# Fitting an antibody to a phage tail assembly protein

How do you grip a surface where greasy side chains lie among charges of both signs? That is the problem posed by this site on a phage tail assembly protein, made of helices and a loop at the end of the chain. A binder has to cover the hydrophobic patches without stranding a charge away from water or a partner.

The target sequence: MQTITLNNPITVDGISVSELSMREPTVGDMLAIECVEGEARKEVALAANLTSMPREVIEKLLIKDYVKIQKVLRDFLLPSEQRT

The starting antibody Fv: VH: EVQLLESGGGLVQPGGSLRLSCAASGFTSSNGAMSWVRQAPGKGLEWVSSIIGSFDWTYYADSVKGRFTISRDNSKNTLYLQMNSLRAEDTAVYYCARLIKDPGEKFKKMIVWGQGTTVTVSS VL: QAVLTQPASLSASPGASASLTCTLRSGFDIDDFDVYWYQQKPGSPPQYLLRYNSDSDKQQGSGVPSRFSGSKDASANAGILLISGLQSEDEADYYCMILQLWVFVFGGGTKLTVL

In silico complex, binder last:
């Protein structure tokens, strides 16, 4: 679980959200977004599932805040290498 | 040691096709991020394409989208770049690159580069 | 999309210091990115020098002398490569790079001349 602080809070059902918590993806999470067409749409769908937010909420983020989500997502998807 | 070795470069006419390969050794991950980066003569470095994860998500620079296809063969630990409809501006040295995270190091990341293979697109 | 800007050239004397800047376009914050630095000599592929995110989150490339160091200037929205004790072999092209997810964003490079 990693915490993401938004510089530009968003409103969800009348509540201001300035922080997202993103969990590490499972194989099930990756399969759940497999049918989504387009790389950008897959990223948003995955980020929404991992933060427990509706997709439209993630779509409302400013790009400079979405970059923070991308950094966490990259860290989760980049495996540790076994050197041989 | 981690090593990347590109091959498949050559001289080709505009409109032609070429397939580049990058043989990887010294690690065992089919799940890593692999990329192609190119450098035109006398110019800077330009990202071309990336493929990531066990589900092979692909990303392309606008300059190559629709003409180039990145892929990999996990059984051979080899990355490919299929280049179609080649243009003079595609002339460059093409490098294979890999973003890796050292085992046991939570935040240490590095990029390993190959030696490059030269593609010349000329009449 | 993120854009990195580097000065085209820089000259410095042997033994002096050179400070190479890598400015990120407004709309993005350099503090959100690891800044990677590469050295390239003519006829050779780029060589990894170092990565800088913060003083507690940085990495020196294998075999890279400690006189190469990274930093950030938040007020200029820039990454900085400092080369101290300049030697003639430091004459090279220097590129900065950040990762926006899986996209490598490179600066245009700075040619460092040591004379």
């Amino acid at each position: 679980m990693q915490t993401i602080t938004l510089n530009n809070p968003i409103t969800v059902d009348g509540i201001s959200v300035s922080e997202l918590s993103m969990r590490e993806p499972t194989v099930g999470d990756m399969l759940a977004i497999e049918c989504v067409e387009g790389e950008a749409r897959k990223e948003v769908a995955l980020a929404a599932n991992l933060t427990s937010m509706p997709r439209e909420v993630i779509e409302k983020l400013l790009i400079k805040d979405y970059v923070k989500i991308q950094k966490v997502l990259r860290d989760f998807l980049l495996p540790s290498e076994q050197r041989t | 040691e981690v090593q990347l070795l590109e091959s498949g470069g050559g001289l080709v006419q505009p409109g032609g096709s070429l397939r580049l390969s990058c043989a990887a050794s010294g690690f065992t991950s089919s799940n890593g991020a692999m990329s192609w980066v190119r450098q035109a003569p006398g110019k800077g470095l330009e990202w071309v394409s990336s493929i990531i994860g066990s589900f092979d998500w692909t990303y392309y620079a606008d300059s190559v989208k629709g003409r180039f296809t990145i892929s990999r063969d996990n059984s051979k630990n080899t990355l490919y770049l299929q280049m179609n409809s080649l243009r003079a501006e595609d002339t460059a040295v093409y490098y294979c690159a890999r973003l890796i995270k050292d085992p046991g190091e939570k935040f240490k990341k590095m990029i390993v580069w190959g030696q490059g293979t030269t593609v010349t697109v000329s009449s | 999309q993120a854009v990195l800007t580097q000065p085209a050239s820089l000259s410095a004397s042997p033994g002096a210091s050179a400070s190479l800047t890598c400015t990120l376009r407004s709309g993005f914050d350099i503090d959100d990115f690891d800044v990677y630095w590469y050295q390239q000599k003519p006829g050779s592929p780029p060589q990894y020098l170092l990565r800088y995110n913060s003083d507690s989150d940085k990495q020196q490339g294998s075999g890279v002398p400690s006189r190469f160091s990274g930093s950030k200037d938040a007020s200029a929205n820039a990454g900085i490569l400092l080369i101290s004790g300049l030697q003639s072999e430091d004459e090279a092209d220097y590129y900065c790079m950040i990762l926006q997810l899986w996209v490598f964003v490179f600066g245009g490079g700075t040619k460092l001349t040591v004379l």

Every structure and binding effect here comes from computation, not measurement. Binder residues are marked VH or VL, the others belong to the target, and numbering runs sequentially along each chain. Each mutant is built on, and compared with, the best design so far: the incumbent.

## 1. VH Ile100Val

Q: How does VH Ile100Val alter the interaction with the target?

A: The predicted interaction is essentially unaltered. Valine is one carbon smaller but rests against target Glu81 as isoleucine does, so that carbon seems dispensable. A backbone hydrogen bond between VH Gly26 and target Thr84 disappears at no evident cost. The incumbent stays.

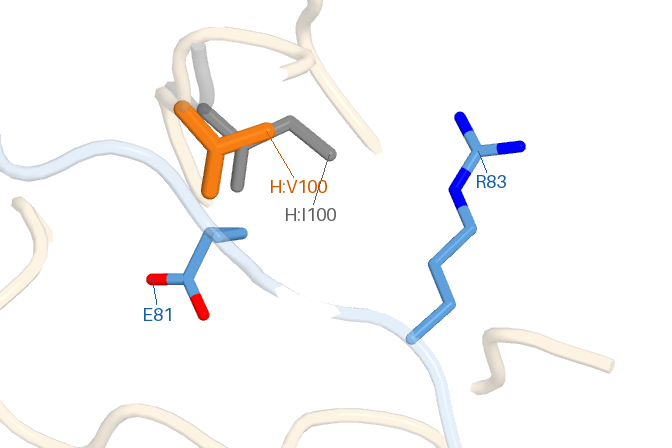
VH Ile100Val near target Glu81 and Arg83, with the old side chain gray, the new one orange and target residues blue. Throughout, dashed lines are the polar contacts of just the one model drawn; a bond that most other predictions lack is treated as absent in the text.

## 2. VL Leu101Phe

Q: How does VL Leu101Phe rate as a modification?

A: Beneficial, the prediction says. Leucine lies against target Glu43, Gln70 and Arg74. Phenylalanine keeps those neighbors and also reaches target Leu73, suggesting that the broad hydrophobic ring fills the space more completely. This mutant becomes the incumbent.

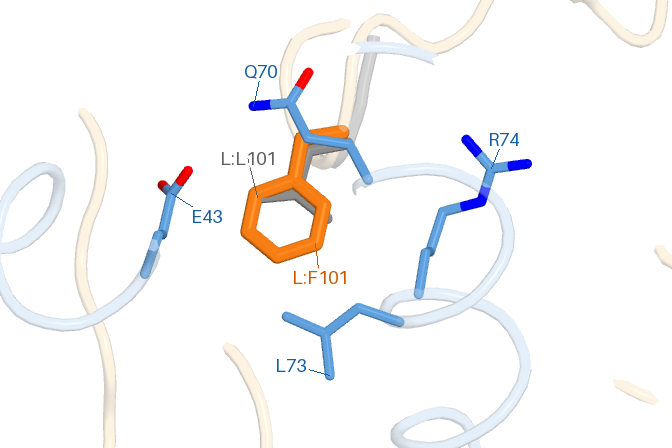
VL Leu101Phe among target Glu43, Gln70, Leu73 and Arg74.

## 3. VH Trp57Phe and VL Asp32Tyr

Q: Where does VH Trp57Phe with VL Asp32Tyr rank against the incumbent?

A: Far below it in predicted binding, so neither is kept. VH Trp57 covers target Met30, Ile33, Lys42 and Glu43, while VL Asp32 forms a salt bridge with target Lys68. Shrinking the ring or removing the charge could each hurt, but the mutant cannot be placed reliably on the target, leaving its contacts unknown.

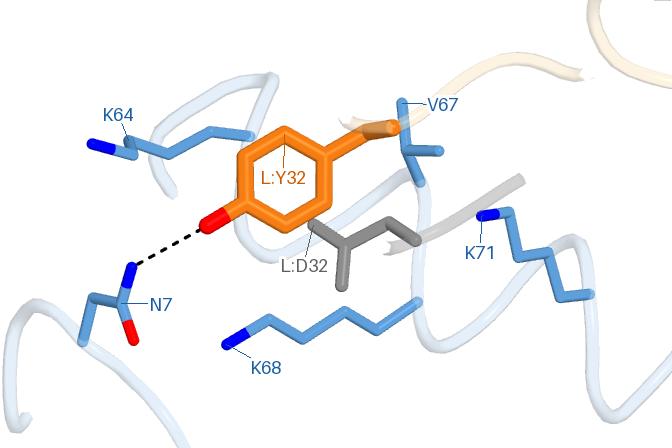
VL Asp32Tyr with target Asn7, Lys64, Val67, Lys68 and Lys71.

## 4. VH Lys101Leu

Q: True or false: VH Lys101Leu makes the antibody a weaker binder.

A: True, it is predicted to be much weaker. Lysine lies along target Leu78 and hydrogen-bonds to the backbone of Asp75 and Leu78. Leucine's side chain cannot donate such bonds, which may explain the drop, although no trustworthy bound structure emerges to confirm it. Lysine stays.

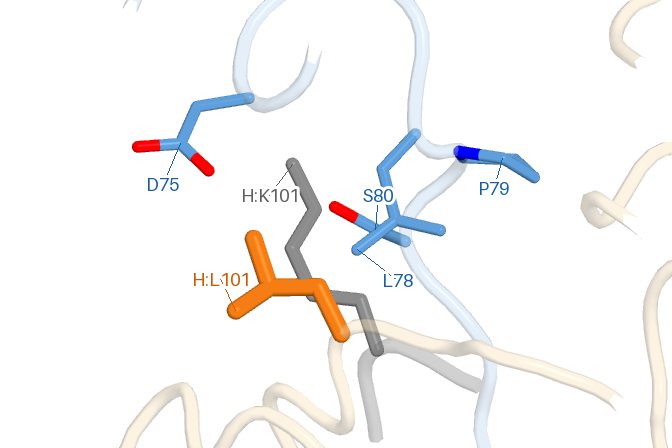
VH Lys101Leu beside target Asp75, Leu78, Pro79 and Ser80.

## 5. VH Ile100Met and VH Met110Ser

Q: What do VH Ile100Met and VH Met110Ser do to the interaction?

A: They enhance it in the model, and both carry forward. Local contacts hardly explain why: VH position 100 still meets target Glu81, and VH position 110 still only grazes Arg83. Elsewhere, VH Lys101 gains a salt bridge with target Asp75, and VH Phe107 settles onto Lys71 and Val72. The CDR-H3 loop may be seated better, but neither mutation can take sole credit.

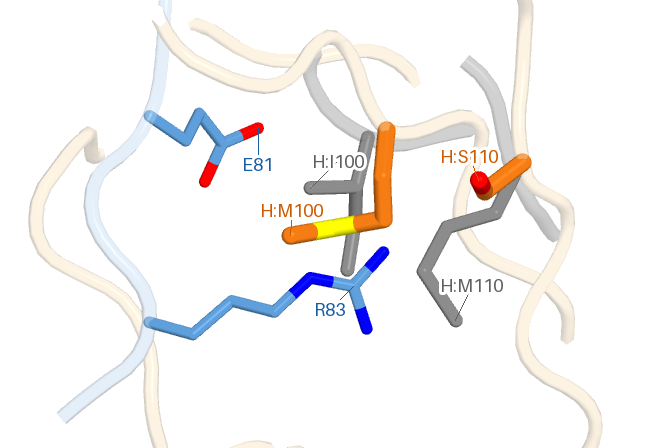
VH Ile100Met and VH Met110Ser with target Glu81 and Arg83.

## 6. VH Phe27His and VH Gly32Arg

Q: How does the pairing of VH Phe27His and VH Gly32Arg rate?

A: Very harmful to predicted binding, and the incumbent stands. Both positions only skim the target, before and after. However, VH Gly26 and VH Thr28 lose their backbone hydrogen bonds to target Thr84 and Gln82, and VH Val2 leaves Arg83. One or both mutations probably reshape CDR-H1, which holds the target's terminal loop.

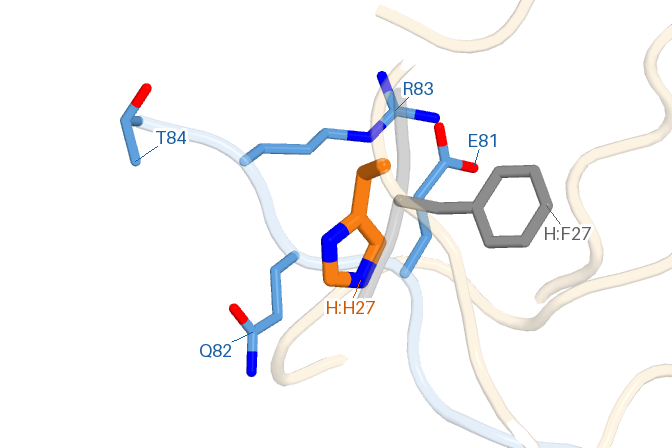
VH Phe27His near target Glu81, Gln82, Arg83 and Thr84.

## 7. VH Ser110Glu

Q: How should VH Ser110Glu be ranked against the incumbent?

A: About level in computed binding. Serine only brushes target Arg83, whereas glutamate forms a salt bridge with it. The attraction may do little more than repay the cost of drawing both charges out of water. Serine is retained.

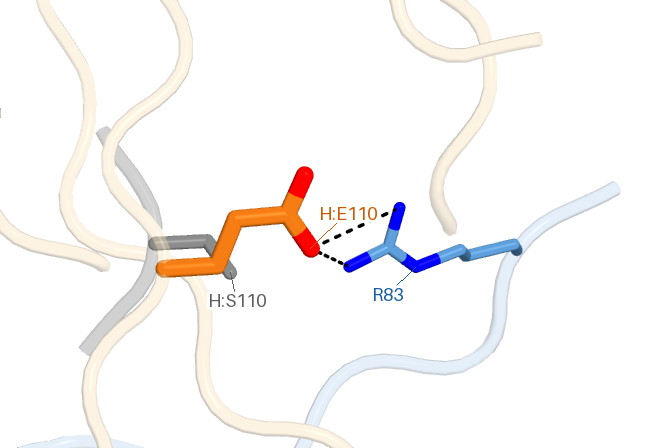
VH Ser110Glu beside target Arg83.

## 8. VL Leu99Trp

Q: True or false: VL Leu99Trp weakens binding.

A: True, and by a large predicted margin. Tryptophan keeps leucine's packing and backbone hydrogen bond with target Arg74, and even reaches Leu78. Farther off, VH Asp102 loses its salt bridge with target Arg83, and VH Gly26 its bond to Thr84. The bulky ring may crowd the interface, though the contacts alone do not explain so large a drop. Leucine stays.

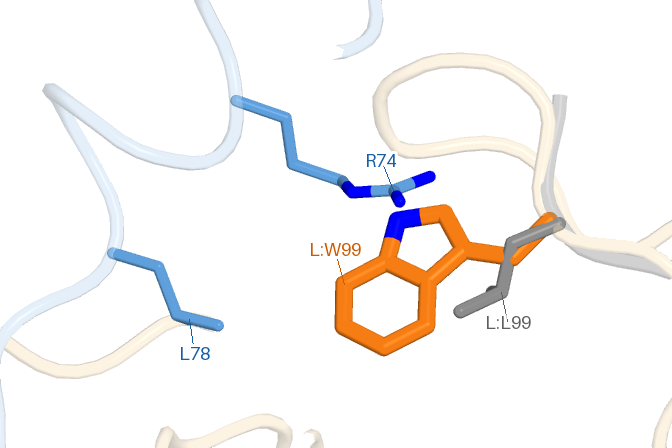
VL Leu99Trp with target Arg74 and Leu78.

## 9. VH Lys106His and VL Leu99Asp

Q: How do VH Lys106His and VL Leu99Asp alter the interaction?

A: The modelled interaction is greatly diminished, so both are dropped. VH His106 gives up lysine's hydrogen bond to target Gln2 and merely grazes Asp75. VL Asp99 still lies against target Arg74 but trades the backbone hydrogen bond for a salt bridge. A charge may be costly where leucine sat, although the VH mutation could also be responsible.

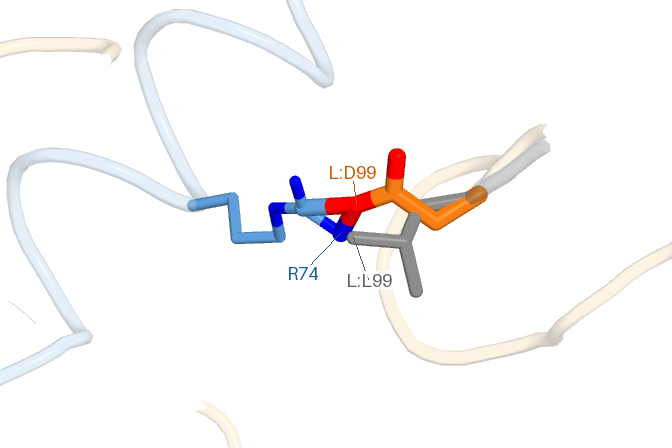
VL Leu99Asp beside target Arg74.

## 10. VH Gly26Asp

Q: How does VH Gly26Asp rate as a modification?

A: Most likely harmful, going by the prediction. Glycine's backbone bonds to target Thr84, while aspartate makes no lasting contact. VH Thr28 also loses its hydrogen bonds to target Gln82, and VH Val2 comes off Arg83. Glycine may permit a backbone shape that this whole stretch relies on, and it stays.

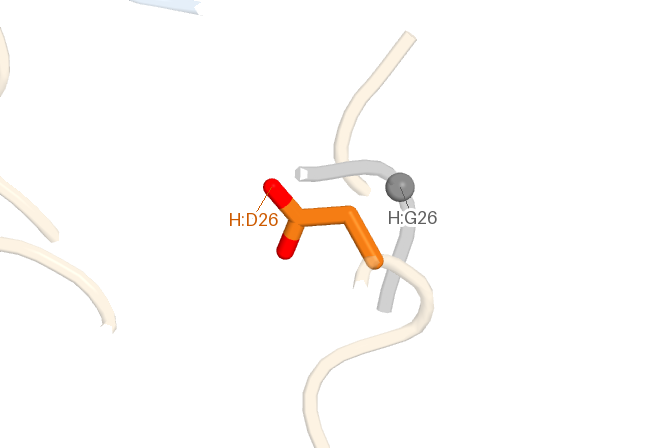
VH Gly26Asp, with the old binder laid onto the new pose and no target residue close enough to draw.

## 11. VH Met100Val and VH Phe107Asn

Q: Where does VH Met100Val with VH Phe107Asn rank?

A: Below the incumbent in predicted binding, so neither is adopted. VH Val100 keeps methionine's contact with target Glu81. VH Phe107 covers target Lys71, Val72 and Asp75 and has a backbone hydrogen bond to Asp75, whereas asparagine scarcely reaches Asp75. Losing the ring looks the likelier cause, but that mutation is not tested alone.

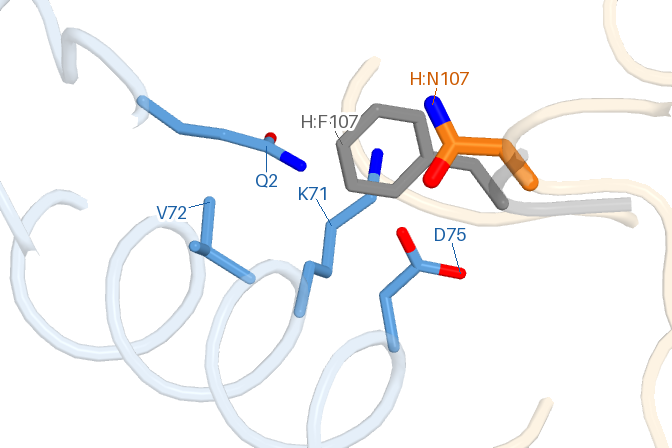
VH Phe107Asn with target Gln2, Lys71, Val72 and Asp75.

## 12. VL Asp32Asn and VL Leu99Ile

Q: True or false: VL Asp32Asn with VL Leu99Ile gives a weaker binder.

A: True, weaker binding is expected, and the incumbent holds. VL Asn32 touches target Val67 and Lys68 and bonds to the backbone of Lys64, but lacks aspartate's salt bridge with Lys68. VL Ile99 preserves leucine's contacts with target Arg74. The missing charge is a plausible cause, though isoleucine's different branching cannot be ruled out.

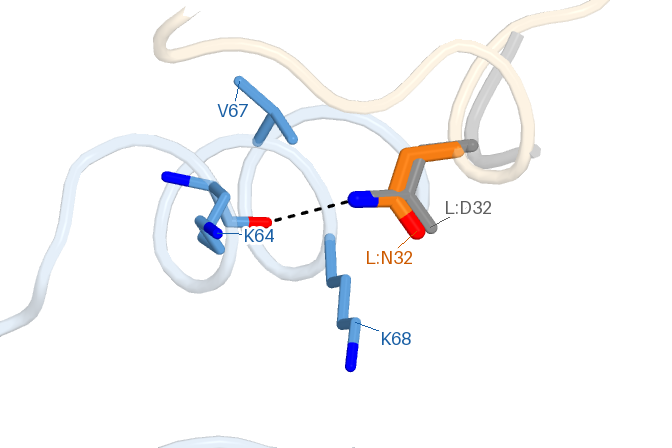
VL Asp32Asn near target Lys64, Val67 and Lys68.

## 13. VL Gly27Leu and VL Trp102Ile

Q: What effect do VL Gly27Leu and VL Trp102Ile have on the interaction?

A: The predicted interaction is enhanced, and both join the incumbent. VL Leu27 meets target Ile63, where glycine only brushed Lys64. VL Ile102 keeps target Arg74 but gives up tryptophan's contacts with Leu77 and Leu78, which VH Ile52 now touches. VH Lys101 meanwhile loses its bonds to target Asp75. Better hydrophobic packing may outweigh that loss, with each mutation's share unknown.

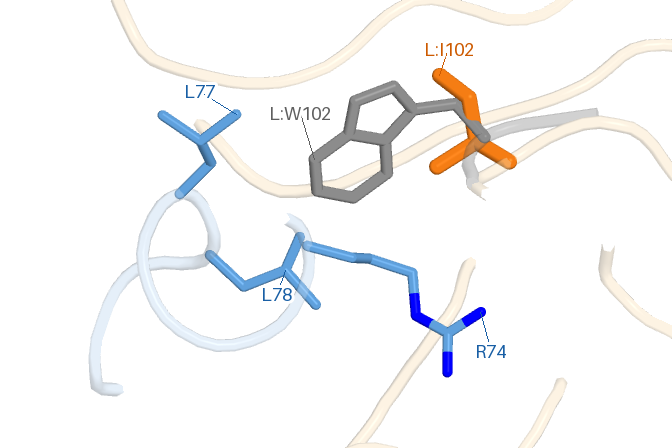
VL Trp102Ile with target Arg74, Leu77 and Leu78.

## 14. VH Asp102Ile

Q: How does VH Asp102Ile rate as a modification?

A: Roughly neutral, by computation. Aspartate's salt bridge with target Arg83 goes, and isoleucine finds no stable partner. Either the bridge is worth little, or contacts gained by VH Met100 with target Pro79 and VH Lys101 with Asp75 offset it. The incumbent keeps aspartate.

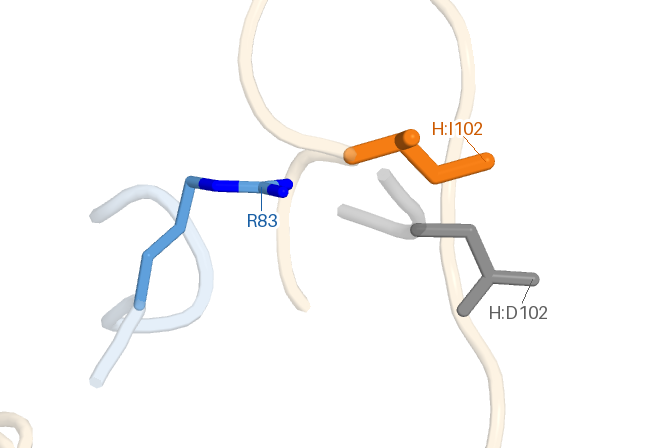
VH Asp102Ile near target Arg83.

## 15. VL Phe101His

Q: How should VL Phe101His be ranked against the incumbent?

A: Below it in modelled binding. Histidine retains the contacts with target Gln70 and Arg74, including the backbone hydrogen bond, but loses Glu43 and Leu73. As with leucine earlier, missing Leu73 accompanies a poorer result, suggesting that a smaller, more polar ring cannot fill this space. Phenylalanine stays.

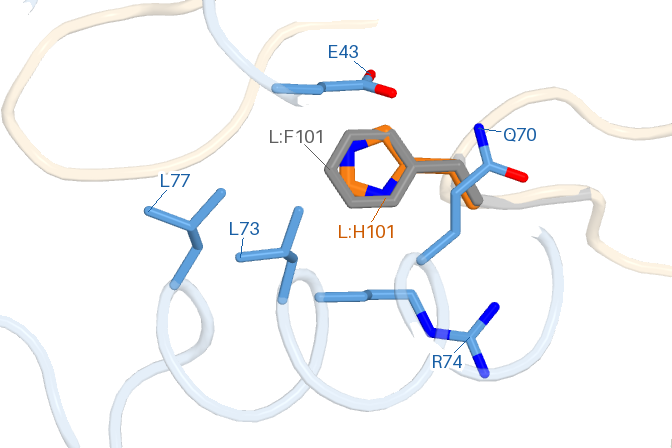
VL Phe101His among target Glu43, Gln70, Leu73, Arg74 and Leu77.

## 16. VH Lys109Tyr

Q: True or false: VH Lys109Tyr makes the antibody a weaker binder.

A: False, it is predicted to be stronger, and tyrosine is kept. Lysine contacts target Asp75 and Leu78 in the starting design but has no persistent partner in the incumbent. Tyrosine lies against target Arg74 and Leu78 and hydrogen-bonds to Asp75, while VH Lys101 regains its bonds to Asp75 and Leu78. A ring with a polar tip seems to suit this mixed surface.

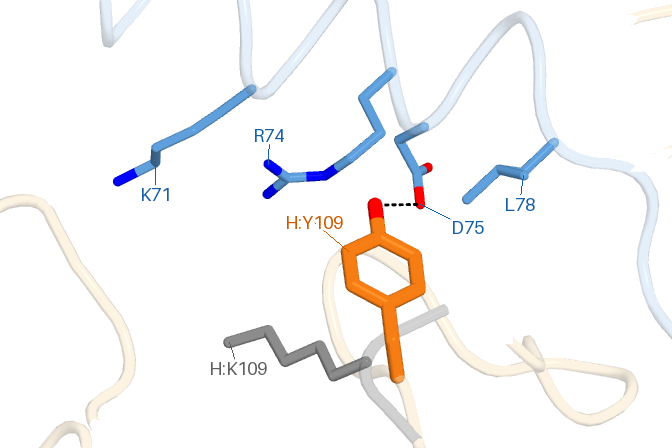
VH Lys109Tyr with target Lys71, Arg74, Asp75 and Leu78.

## What this target wants

The best design overall: VH: EVQLLESGGGLVQPGGSLRLSCAASGFTSSNGAMSWVRQAPGKGLEWVSSIIGSFDWTYYADSVKGRFTISRDNSKNTLYLQMNSLRAEDTAVYYCARLMKDPGEKFKYSIVWGQGTTVTVSS VL: QAVLTQPASLSASPGASASLTCTLRSLFDIDDFDVYWYQQKPGSPPQYLLRYNSDSDKQQGSGVPSRFSGSKDASANAGILLISGLQSEDEADYYCMILQFIVFVFGGGTKLTVL

It carries VH Ile100Met, Met110Ser and Lys109Tyr with VL Gly27Leu, Leu101Phe and Trp102Ile. Its predicted binding is far better than the starting design's, and its interface is modelled with confidence.

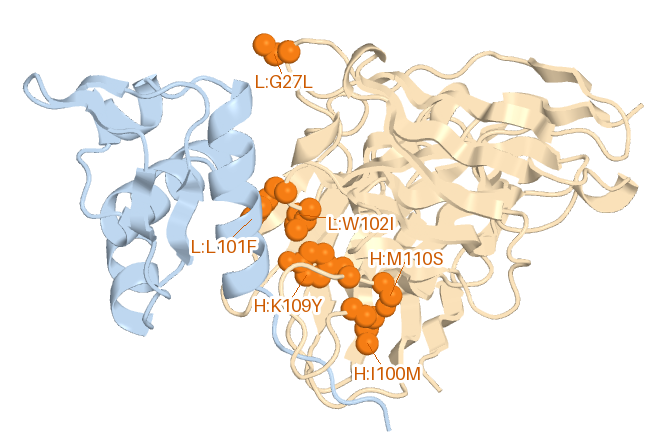
The whole final complex, with the target pale blue, the binder pale orange and side chains that differ from the start as orange spheres.

The predictions favor aromatic rings along the target's stretch from Gln70 to Leu78. The clearest cases are VL Phe101, reaching Leu73, and VH Tyr109, combining packing with a hydrogen bond. They also favor lysine at VH 101, donating hydrogen bonds to the target's backbone. Paired mutations give less certain support to VH Trp57, VH Phe107, a negative charge at VL 32 facing target Lys68, and aliphatic side chains at VL 27 and VL 102.

Shape appears to matter too. The predictions favor leaving CDR-H1 intact, including VH Gly26, and keeping leucine at VL 99. They argue against tryptophan there, and possibly aspartate, and against a smaller side chain at VL 101. Salt bridges to target Arg83 come and go with little predicted effect, so the better prospects lie in well-fitted rings and backbone hydrogen bonds.